Antibody variants against the Ras-associating domain of ARAP2

Our target is the Ras-associating domain of human ARAP2, or Arf-GAP with Rho-GAP domain, ANK repeat and PH domain-containing protein 2. The site centres on two strands and a loop near its N-terminus, where hydrophobic and charged side chains lie close together.

Here is the target: GDLLIEVYVERKEPDCSIIIRISPVMEAEELTNDILAIKNIIPTKGDIWATFEVIENEELERPLHYKENVLEQVLRWSSLAEPGSAYLVVKRFLT

And here is the starting antibody Fv: VH: EVTLKESGPALVKPTQTLTLTCTFSGFSPSDGTIGDGWIRQPPGKALEWLANILVSGQKVYNPSLKNRLTISKDTSKNQVVLTMTNMDPVDTATYYCARLDISERIVWGQGTMVTVSS VL: DIQMTQSPSSLSASVGDRVTITCLASEDVYDLLAWYQQKPGKAPKLLIYAADKLASGVPSRFSGSGSGTDYTLTISSLQPEDFATYYCQQYHYRRTTFGGGTKVEIK

Predicted starting complex, target first:
């Protein structure tokens, strides 16, 4: 069934996250678009928004592939050395 | 099923610091927790959220009480601790801890009454 | 912060009555909403989660409905054990907020 996840919007700050219910088949592109809609963000011309996985203690930050299953990725965090160091953030690519 | 139990002093003097501990016991079928938090309720009044600590370690506080509250988690003891400084008689309330997990289960402790008086 | 405006603040009703309590959120909470029953001296008891899903062990006379900003708790036929105070809670934001409560009293 559906599960809850926490997602940060633009920045990892105390006031920049929301809790949402996602399906077990939700893909990263859908999550990105859902977050933009929830926050009433209309992308400006040239902006590319994505869901990023961040694992702070491994200094990893990567955009999820647009077809990547979100819940599968989040559940894999339980096998990290520090599962609490991982989070999702929806943000624009920076050059 | 997971159970939560609050512990701490029943009586605190004005200006003192209150420390409350929430102890989690039992098994959860889901290992995923969204967050744990504290809520209080003055006698005869509505519920007031105080703080949450998320699985990420992020801490969120009620803005009206932000400078008085500290929340922390001791995973080795399965405990979440709330510290509230400069207690005043208006802070007399029942204090509850609660958990939200990824399966959308919401579990509360029984609460502990804290009286602040001379 | 999302304000949760609960109405009425109190009501009087008889056993067998249909009781309706509303909760208005200041912004969309996307069905991340719970309803609680609380009796004096006791912790809140979860009745409804996800706006319309009945918590385990809760009688079917309790139901939740609504979406967006408008949510409703309904007790289809009030029983003697249902005289209590009821609260709504949004958990869409990490800064969770509660309604002010609705006291349901015996007429």
């Amino acid at each position: 069934g559906d599960l809850l996840i926490e997602v940060y919007v633009e920045r990892k700050e105390p006031d920049c996250s929301i809790i949402i219910r996602i399906s077990p088949v939700m893909e990263a592109e859908e999550l990105t678009n859902d977050i933009l809609a929830i926050k009433n963000i209309i992308p400006t011309k040239g902006d590319i928004w994505a869901t990023f996985e961040v694992i702070e203690n491994e200094e990893l930050e990567r955009p999820l592939h647009y077809k990547e299953n979100v819940l599968e990725q989040v559940l894999r965090w339980s096998s990290l050395a520090e599962p609490g160091s991982a989070y999702l953030v929806v943000k624009r690519f920076l050059t | 099923e997971v159970t939560l139990k609050e512990s701490g002093p029943a009586l605190v003097k004005p200006t003192q610091t209150l420390t409350l501990t929430c102890t989690f016991s039992g098994f959860s079928p889901s290992d995923g927790t969204i967050g744990d938090g504290w809520i209080r309720q003055p006698p005869g009044k509505a519920l007031e959220w105080l703080a949450n600590i998320l699985v990420s370690g992020q801490k969120v506080y009620n803005p009206s009480l932000k400078n008085r509250l500290t929340i922390s988690k001791d995973t080795s003891k399965n405990q979440v601790v709330l510290t509230m400084t400069n207690m005043d008689p208006v802070d007399t309330a029942t204090y509850y801890c609660a958990r939200l997990d990824i399966s959308e289960r919401i579990v509360w402790g029984q609460g502990t009454m804290v009286t602040v008086s001379s | 912060d999302i304000q949760m405006t609960q109405s009425p603040s109190s009501l009087s009703a008889s056993v067998g009555d249909r009781v309706t309590i509303t909760c208005l959120a200041s912004e969309d909470v996307y069905d991340l909403l719970a309803w609680y029953q609380q009796k004096p001296g006791k912790a809140p008891k979860l009745l409804i989660y996800a706006a319309d899903k009945l918590a385990s062990g809760v009688p079917s006379r309790f139901s939740g409905s609504g979406s967006g900003t408008d949510y409703t708790l309904t007790i289809s036929s009030l029983q003697p054990e249902d005289f209590a105070t009821y609260y709504c809670q949004q958990y869409h934001y990490r800064r969770t907020t509660f309604g002010g409560g609705t006291k349901v009293e015996i007429k």

Numbering is sequential along each chain. Antibody residues are marked heavy or light, and all others are the target's. Nothing here is measured: the structures are predicted, and each mutation's effect is inferred from how a model rates the interface.

We begin with heavy Gly32 to Leu in CDR-H1, plus heavy Leu54 to Met, heavy Val55 to Phe and heavy Ser56 to Thr in CDR-H2. The glycine has no lasting contact, and the others only graze Glu6, Tyr8 and Gly84 between them. Computed binding goes up sharply, and this becomes the parent sequence, the one we build on. The new leucine rests against Val74, Leu75, Trp77 and Ser78, the methionine against Glu6, and the phenylalanine against Pro83 and Gly84. The threonine hydrogen-bonds to Tyr8 and, through its backbone, Lys12. The broader footprint probably helps, though no single mutation can take the credit.

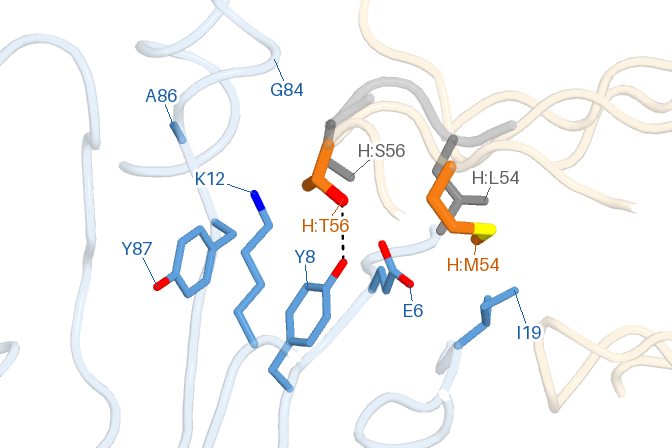
Heavy Ser56 to Thr and heavy Leu54 to Met near Glu6, Tyr8 and Lys12, with old side chains gray, new ones orange and target residues blue. These views use one predicted model apiece and draw its polar contacts as dashes; some don't hold up in repeat predictions, and the text doesn't count them.

Next is heavy Gln58 to Asn, shortening a CDR-H2 residue that lies against Tyr8 and Lys12. The mutation is predicted to be neutral, and the parent stays. Asparagine only brushes those residues, while contact with Pro83 and Gly84 passes from heavy Phe55 to heavy Thr56, so the loop seems to adjust.

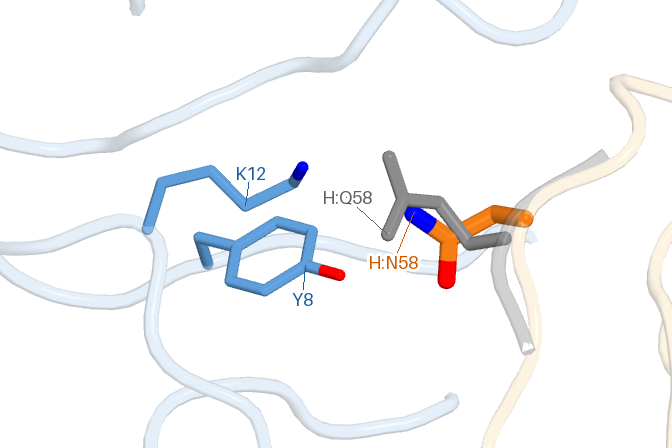
Heavy Gln58 to Asn beside Tyr8 and Lys12, with the old binder laid onto the new pose.

Now take heavy Ser30 to Gly with heavy Ser103 to Arg. The first serine, in CDR-H1, touches Ser78, and the second, in CDR-H3, grazes Leu3. Computed binding goes down, so neither is kept. Arginine settles against Leu3, but glycine hardly reaches Ser78, and contacts with Leu75, Glu6 and Tyr8 are lost elsewhere, perhaps outweighing the gain.

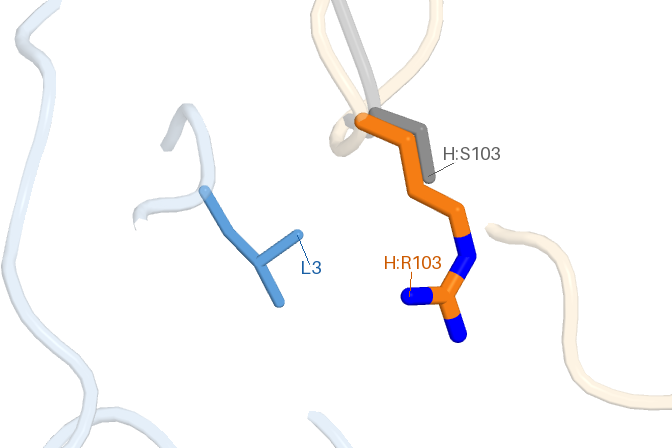
Heavy Ser103 to Arg beside Leu3.

The next design pairs heavy Leu32 to His with heavy Thr56 to Leu. The old leucine covers the patch around Leu75, and the threonine bonds to Tyr8 and Lys12. It is predicted to bind far more weakly, and we leave it. Histidine retains only Leu75, while the new leucine turns to Gly84, Ala86 and Tyr87. Reduced hydrophobic packing and the loss of threonine's hydrogen bonds could each contribute.

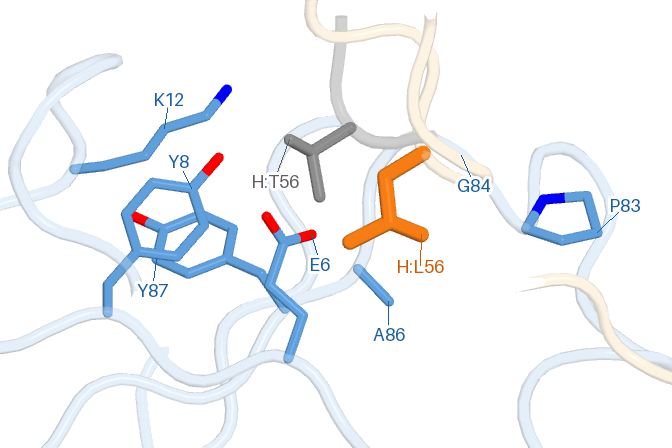
Heavy Thr56 to Leu among Tyr8, Gly84, Ala86 and Tyr87.

What about heavy Ser103 to Lys alone, where serine skims Leu3? It is probably deleterious in the prediction, so the parent stands. Lysine engages Leu3 no better, heavy Leu32 loses Leu75 and Ser78, and light Arg94 moves its salt bridge from Glu6 to Asp15. Recalling the earlier arginine, we might suspect that a long cation here unsettles the interface.

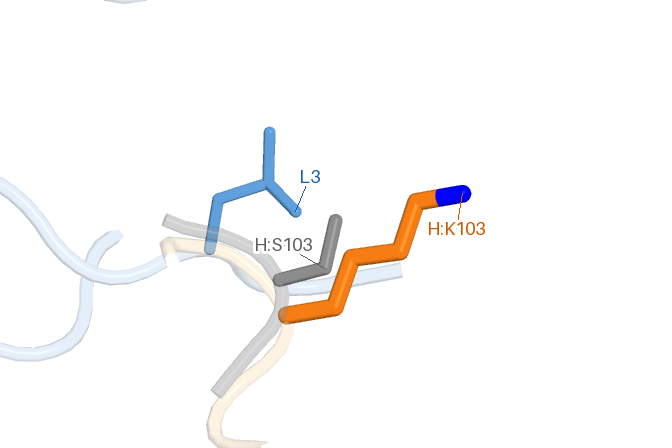
Heavy Ser103 to Lys beside Leu3.

Consider heavy Gln58 to Trp with heavy Ile102 to Val. The glutamine lies against Tyr8 and Lys12, and the CDR-H3 isoleucine pairs backbone to backbone with Leu4. Computed binding goes down steeply, and both are dropped. Valine keeps the backbone bond, and tryptophan bonds to Tyr8 and reaches Pro14. However, heavy Leu32 and heavy Met54 lose contacts, so fitting the large ring may carry a cost elsewhere.

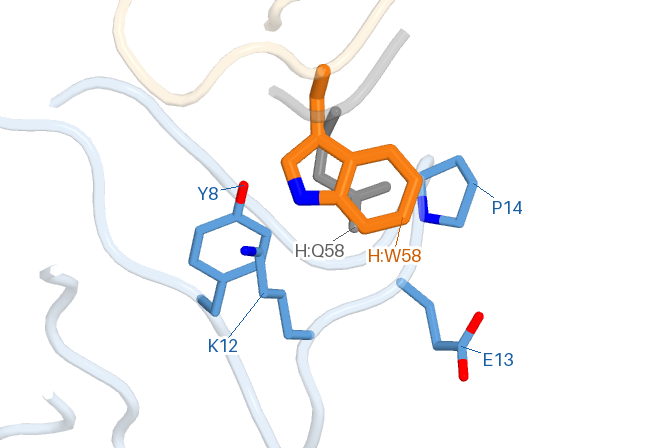
Heavy Gln58 to Trp near Tyr8, Lys12 and Pro14.

We turn to heavy Met54 to Phe with light Arg94 to Pro. The methionine touches Glu6. The arginine, in CDR-L3, forms a salt bridge with Glu6, bonds to Ser17 and the Glu13 backbone, and touches Pro14. This design is predicted to bind more tightly and becomes the parent sequence. Phenylalanine spans Glu6 and Ile19, proline rests on Ser17, and heavy Thr56 and heavy Gln58 now hydrogen-bond to Glu6. Those new partners plausibly make up for the lost salt bridge.

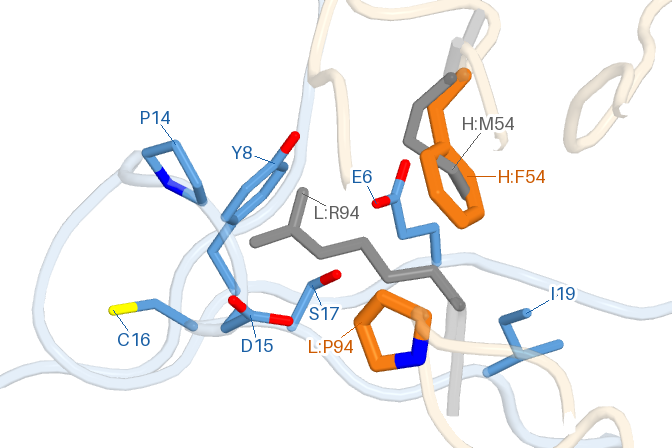
Light Arg94 to Pro and heavy Met54 to Phe around Glu6, Ser17 and Ile19.

Then come heavy Ser30 to Gly, heavy Thr56 to Ser, light Val29 to Ile and light Tyr93 to Ser. The old serine grazes Ser78, the threonine bonds to Glu6, Tyr8 and Lys12, the valine has no stable contact, and the tyrosine leans on Ile18. Computed binding is essentially unchanged, and we keep the parent. Heavy Ser56 preserves the hydrogen bonds, suggesting that a small hydroxyl residue suffices. Light Ser93 gives up Ile18, perhaps offset by new contacts from heavy Phe55 to Trp77 and Gly84.

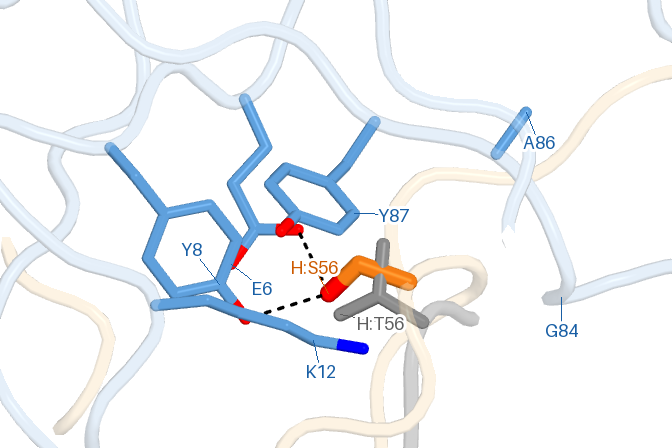
Heavy Thr56 to Ser near Glu6, Tyr8 and Lys12.

Another design combines heavy Gln58 to Ser, heavy Glu104 to Phe, light Tyr91 to Val and light Pro94 to Tyr. The glutamine bonds to Glu6, Tyr8, Ser17 and the Asp15 backbone, while the glutamate touches Leu4 and pairs with Arg21. The tyrosine skims Leu4, Ile19 and Arg21, and the proline meets Ser17. The set is predicted to be strongly deleterious and is discarded. The antibody adopts a different pose, with the new residues facing the stretch from Glu59 to His65. Removing several polar anchors together may explain the move.

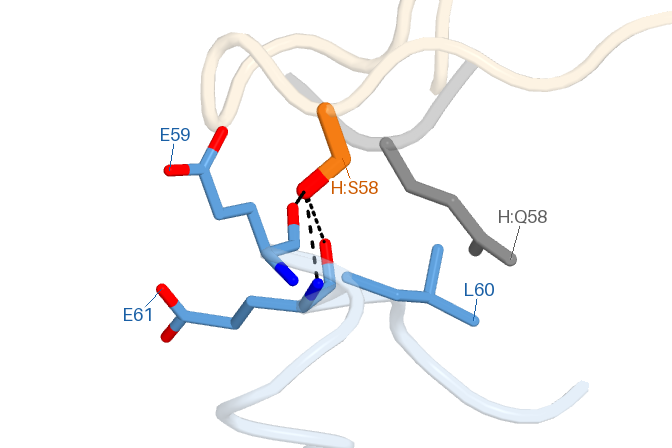
Heavy Gln58 to Ser near Glu59, Leu60 and Glu61, with the old binder laid onto the new pose.

Back in CDR-H1, heavy Gly35 to Phe replaces a residue with no regular target contact. Computed binding goes up slightly, giving us a new parent sequence. The ring lies against Ile19, and although heavy Leu32 loses Leu75, covering more of that hydrophobic strand residue probably brings a small net gain.

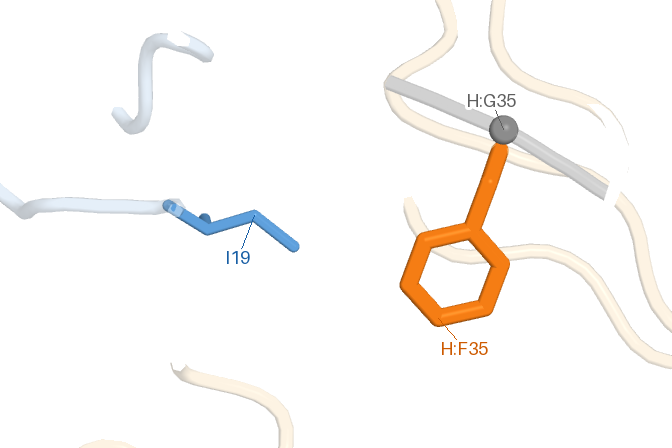
Heavy Gly35 to Phe beside Ile19.

Now heavy Thr56 to Arg comes with heavy Gln58 to Phe, changing two residues that both bond to Glu6 and Tyr8. The pair is predicted to be deleterious and is not kept. Arginine reaches Trp77 and Tyr87 and bonds to the Pro83 and Ala86 backbones, while phenylalanine covers Tyr8 and Lys12 through Pro14. These contacts apparently cannot replace the polar network.

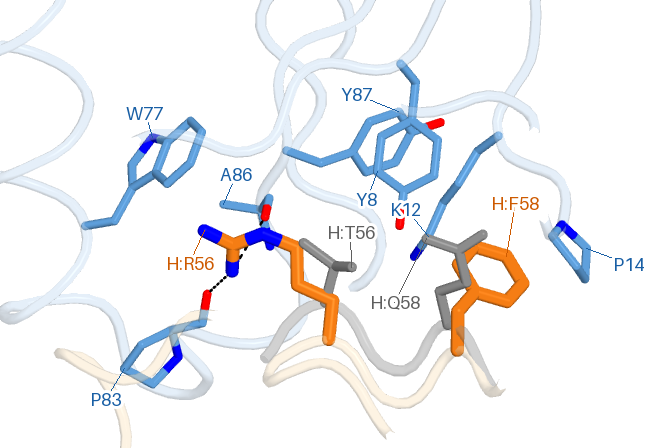
Heavy Thr56 to Arg and heavy Gln58 to Phe among Tyr8, Pro14, Trp77 and Ala86.

Suppose those same partners of Glu6 and Tyr8 change by heavy Thr56 to Gln and heavy Gln58 to Phe. Again the design is predicted to bind more weakly, and the parent stays. The new glutamine bonds to the Ala86 backbone, and the ring touches Tyr8 and Lys12. The lost network is the likely cause, though we cannot separate the two mutations.

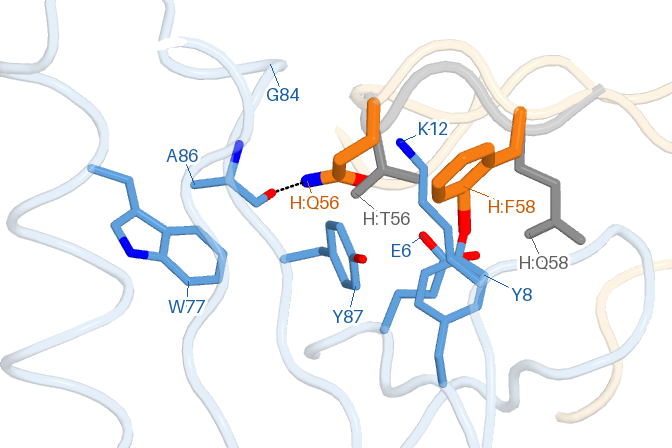
Heavy Gln58 to Phe and heavy Thr56 to Gln near Tyr8, Lys12 and Ala86.

Heavy Gln58 to Asn returns, now in a parent where glutamine bonds to Glu6, Tyr8, Ser17 and the Asp15 backbone. Computed binding holds level, so glutamine remains. Asparagine bonds to Glu6, Ser17 and the Pro14 backbone. Heavy Thr56 loses its bonds to Tyr8 and Lys12, while heavy Leu32 regains its helical patch. Either amide seems workable here.

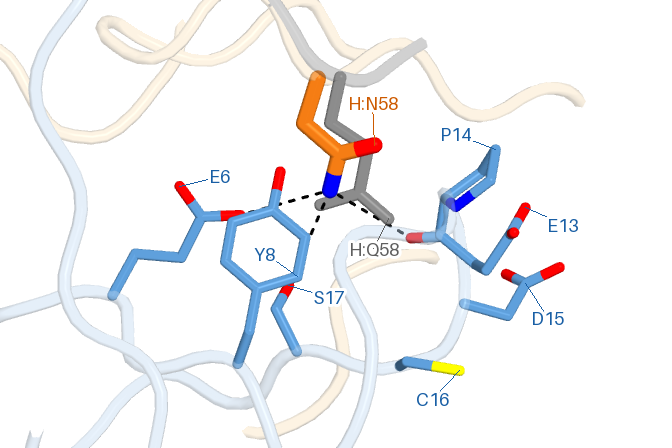
Heavy Gln58 to Asn near Glu6, Pro14 and Ser17.

Take heavy Thr56 to Ser, heavy Glu104 to Asp, heavy Ile106 to Phe and light His92 to Thr. The threonine bonds to Glu6, Tyr8 and Lys12, the glutamate pairs with Arg21, and the isoleucine has no persistent contact. The histidine touches Ile18 and bonds to the Ile19 backbone. The combination is predicted to be neutral and is not carried forward. Serine keeps the hydrogen bonds, aspartate the salt bridge, and light Thr92 the backbone pairing, while phenylalanine finds no partner. Preserving that chemistry probably explains the tolerance.

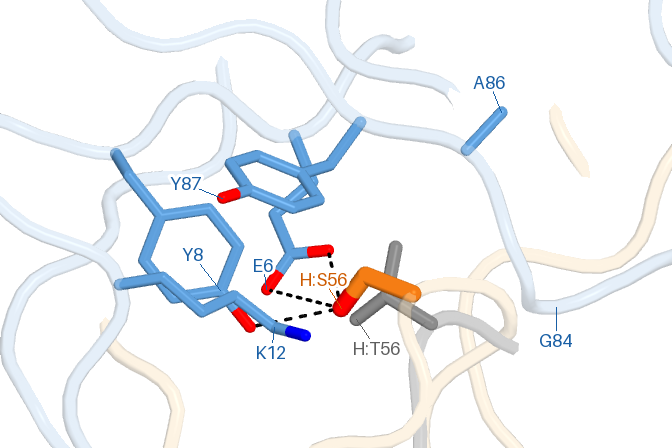
Heavy Thr56 to Ser beside Glu6, Tyr8 and Lys12.

The best design, then, is the parent that gained heavy Phe35. It also carries heavy Leu32, heavy Phe54, heavy Phe55, heavy Thr56 and light Pro94. Its interface is confidently modelled, and it is predicted to bind far more tightly than the start.

Here is its sequence: VH: EVTLKESGPALVKPTQTLTLTCTFSGFSPSDLTIFDGWIRQPPGKALEWLANIFFTGQKVYNPSLKNRLTISKDTSKNQVVLTMTNMDPVDTATYYCARLDISERIVWGQGTMVTVSS VL: DIQMTQSPSSLSASVGDRVTITCLASEDVYDLLAWYQQKPGKAPKLLIYAADKLASGVPSRFSGSGSGTDYTLTISSLQPEDFATYYCQQYHYPRTTFGGGTKVEIK

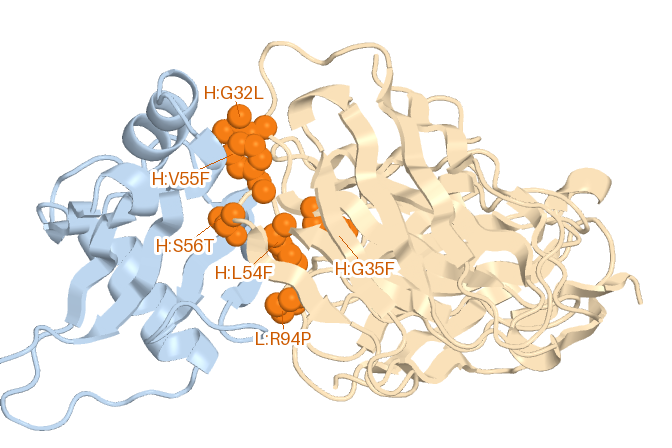
The final complex, with the target pale blue, the binder pale orange and side chains that differ from the start as orange spheres.

So what does this target want? The predictions favor hydrophobic cover over Leu4, Ile5 and Ile19, shared among heavy Ile34, heavy Phe35, heavy Phe54 and heavy Leu100. Heavy Leu32 and heavy Phe55 extend toward the helices, though their benefit appears only within a group. Heavy Ile102 and light His92 hold the strands through their backbones.

Around that core, the predictions favor a small hydroxyl residue at heavy 56 and an amide at heavy 58, facing Glu6 and Tyr8. The favored designs also keep an acid at heavy 104 against Arg21, and the best has light Arg95 against Asp15. Mostly from combined mutations, the predictions argue against larger residues at heavy 56, aromatic rings at heavy 58, stripping several polar anchors at once and, less certainly, long cations at heavy 103.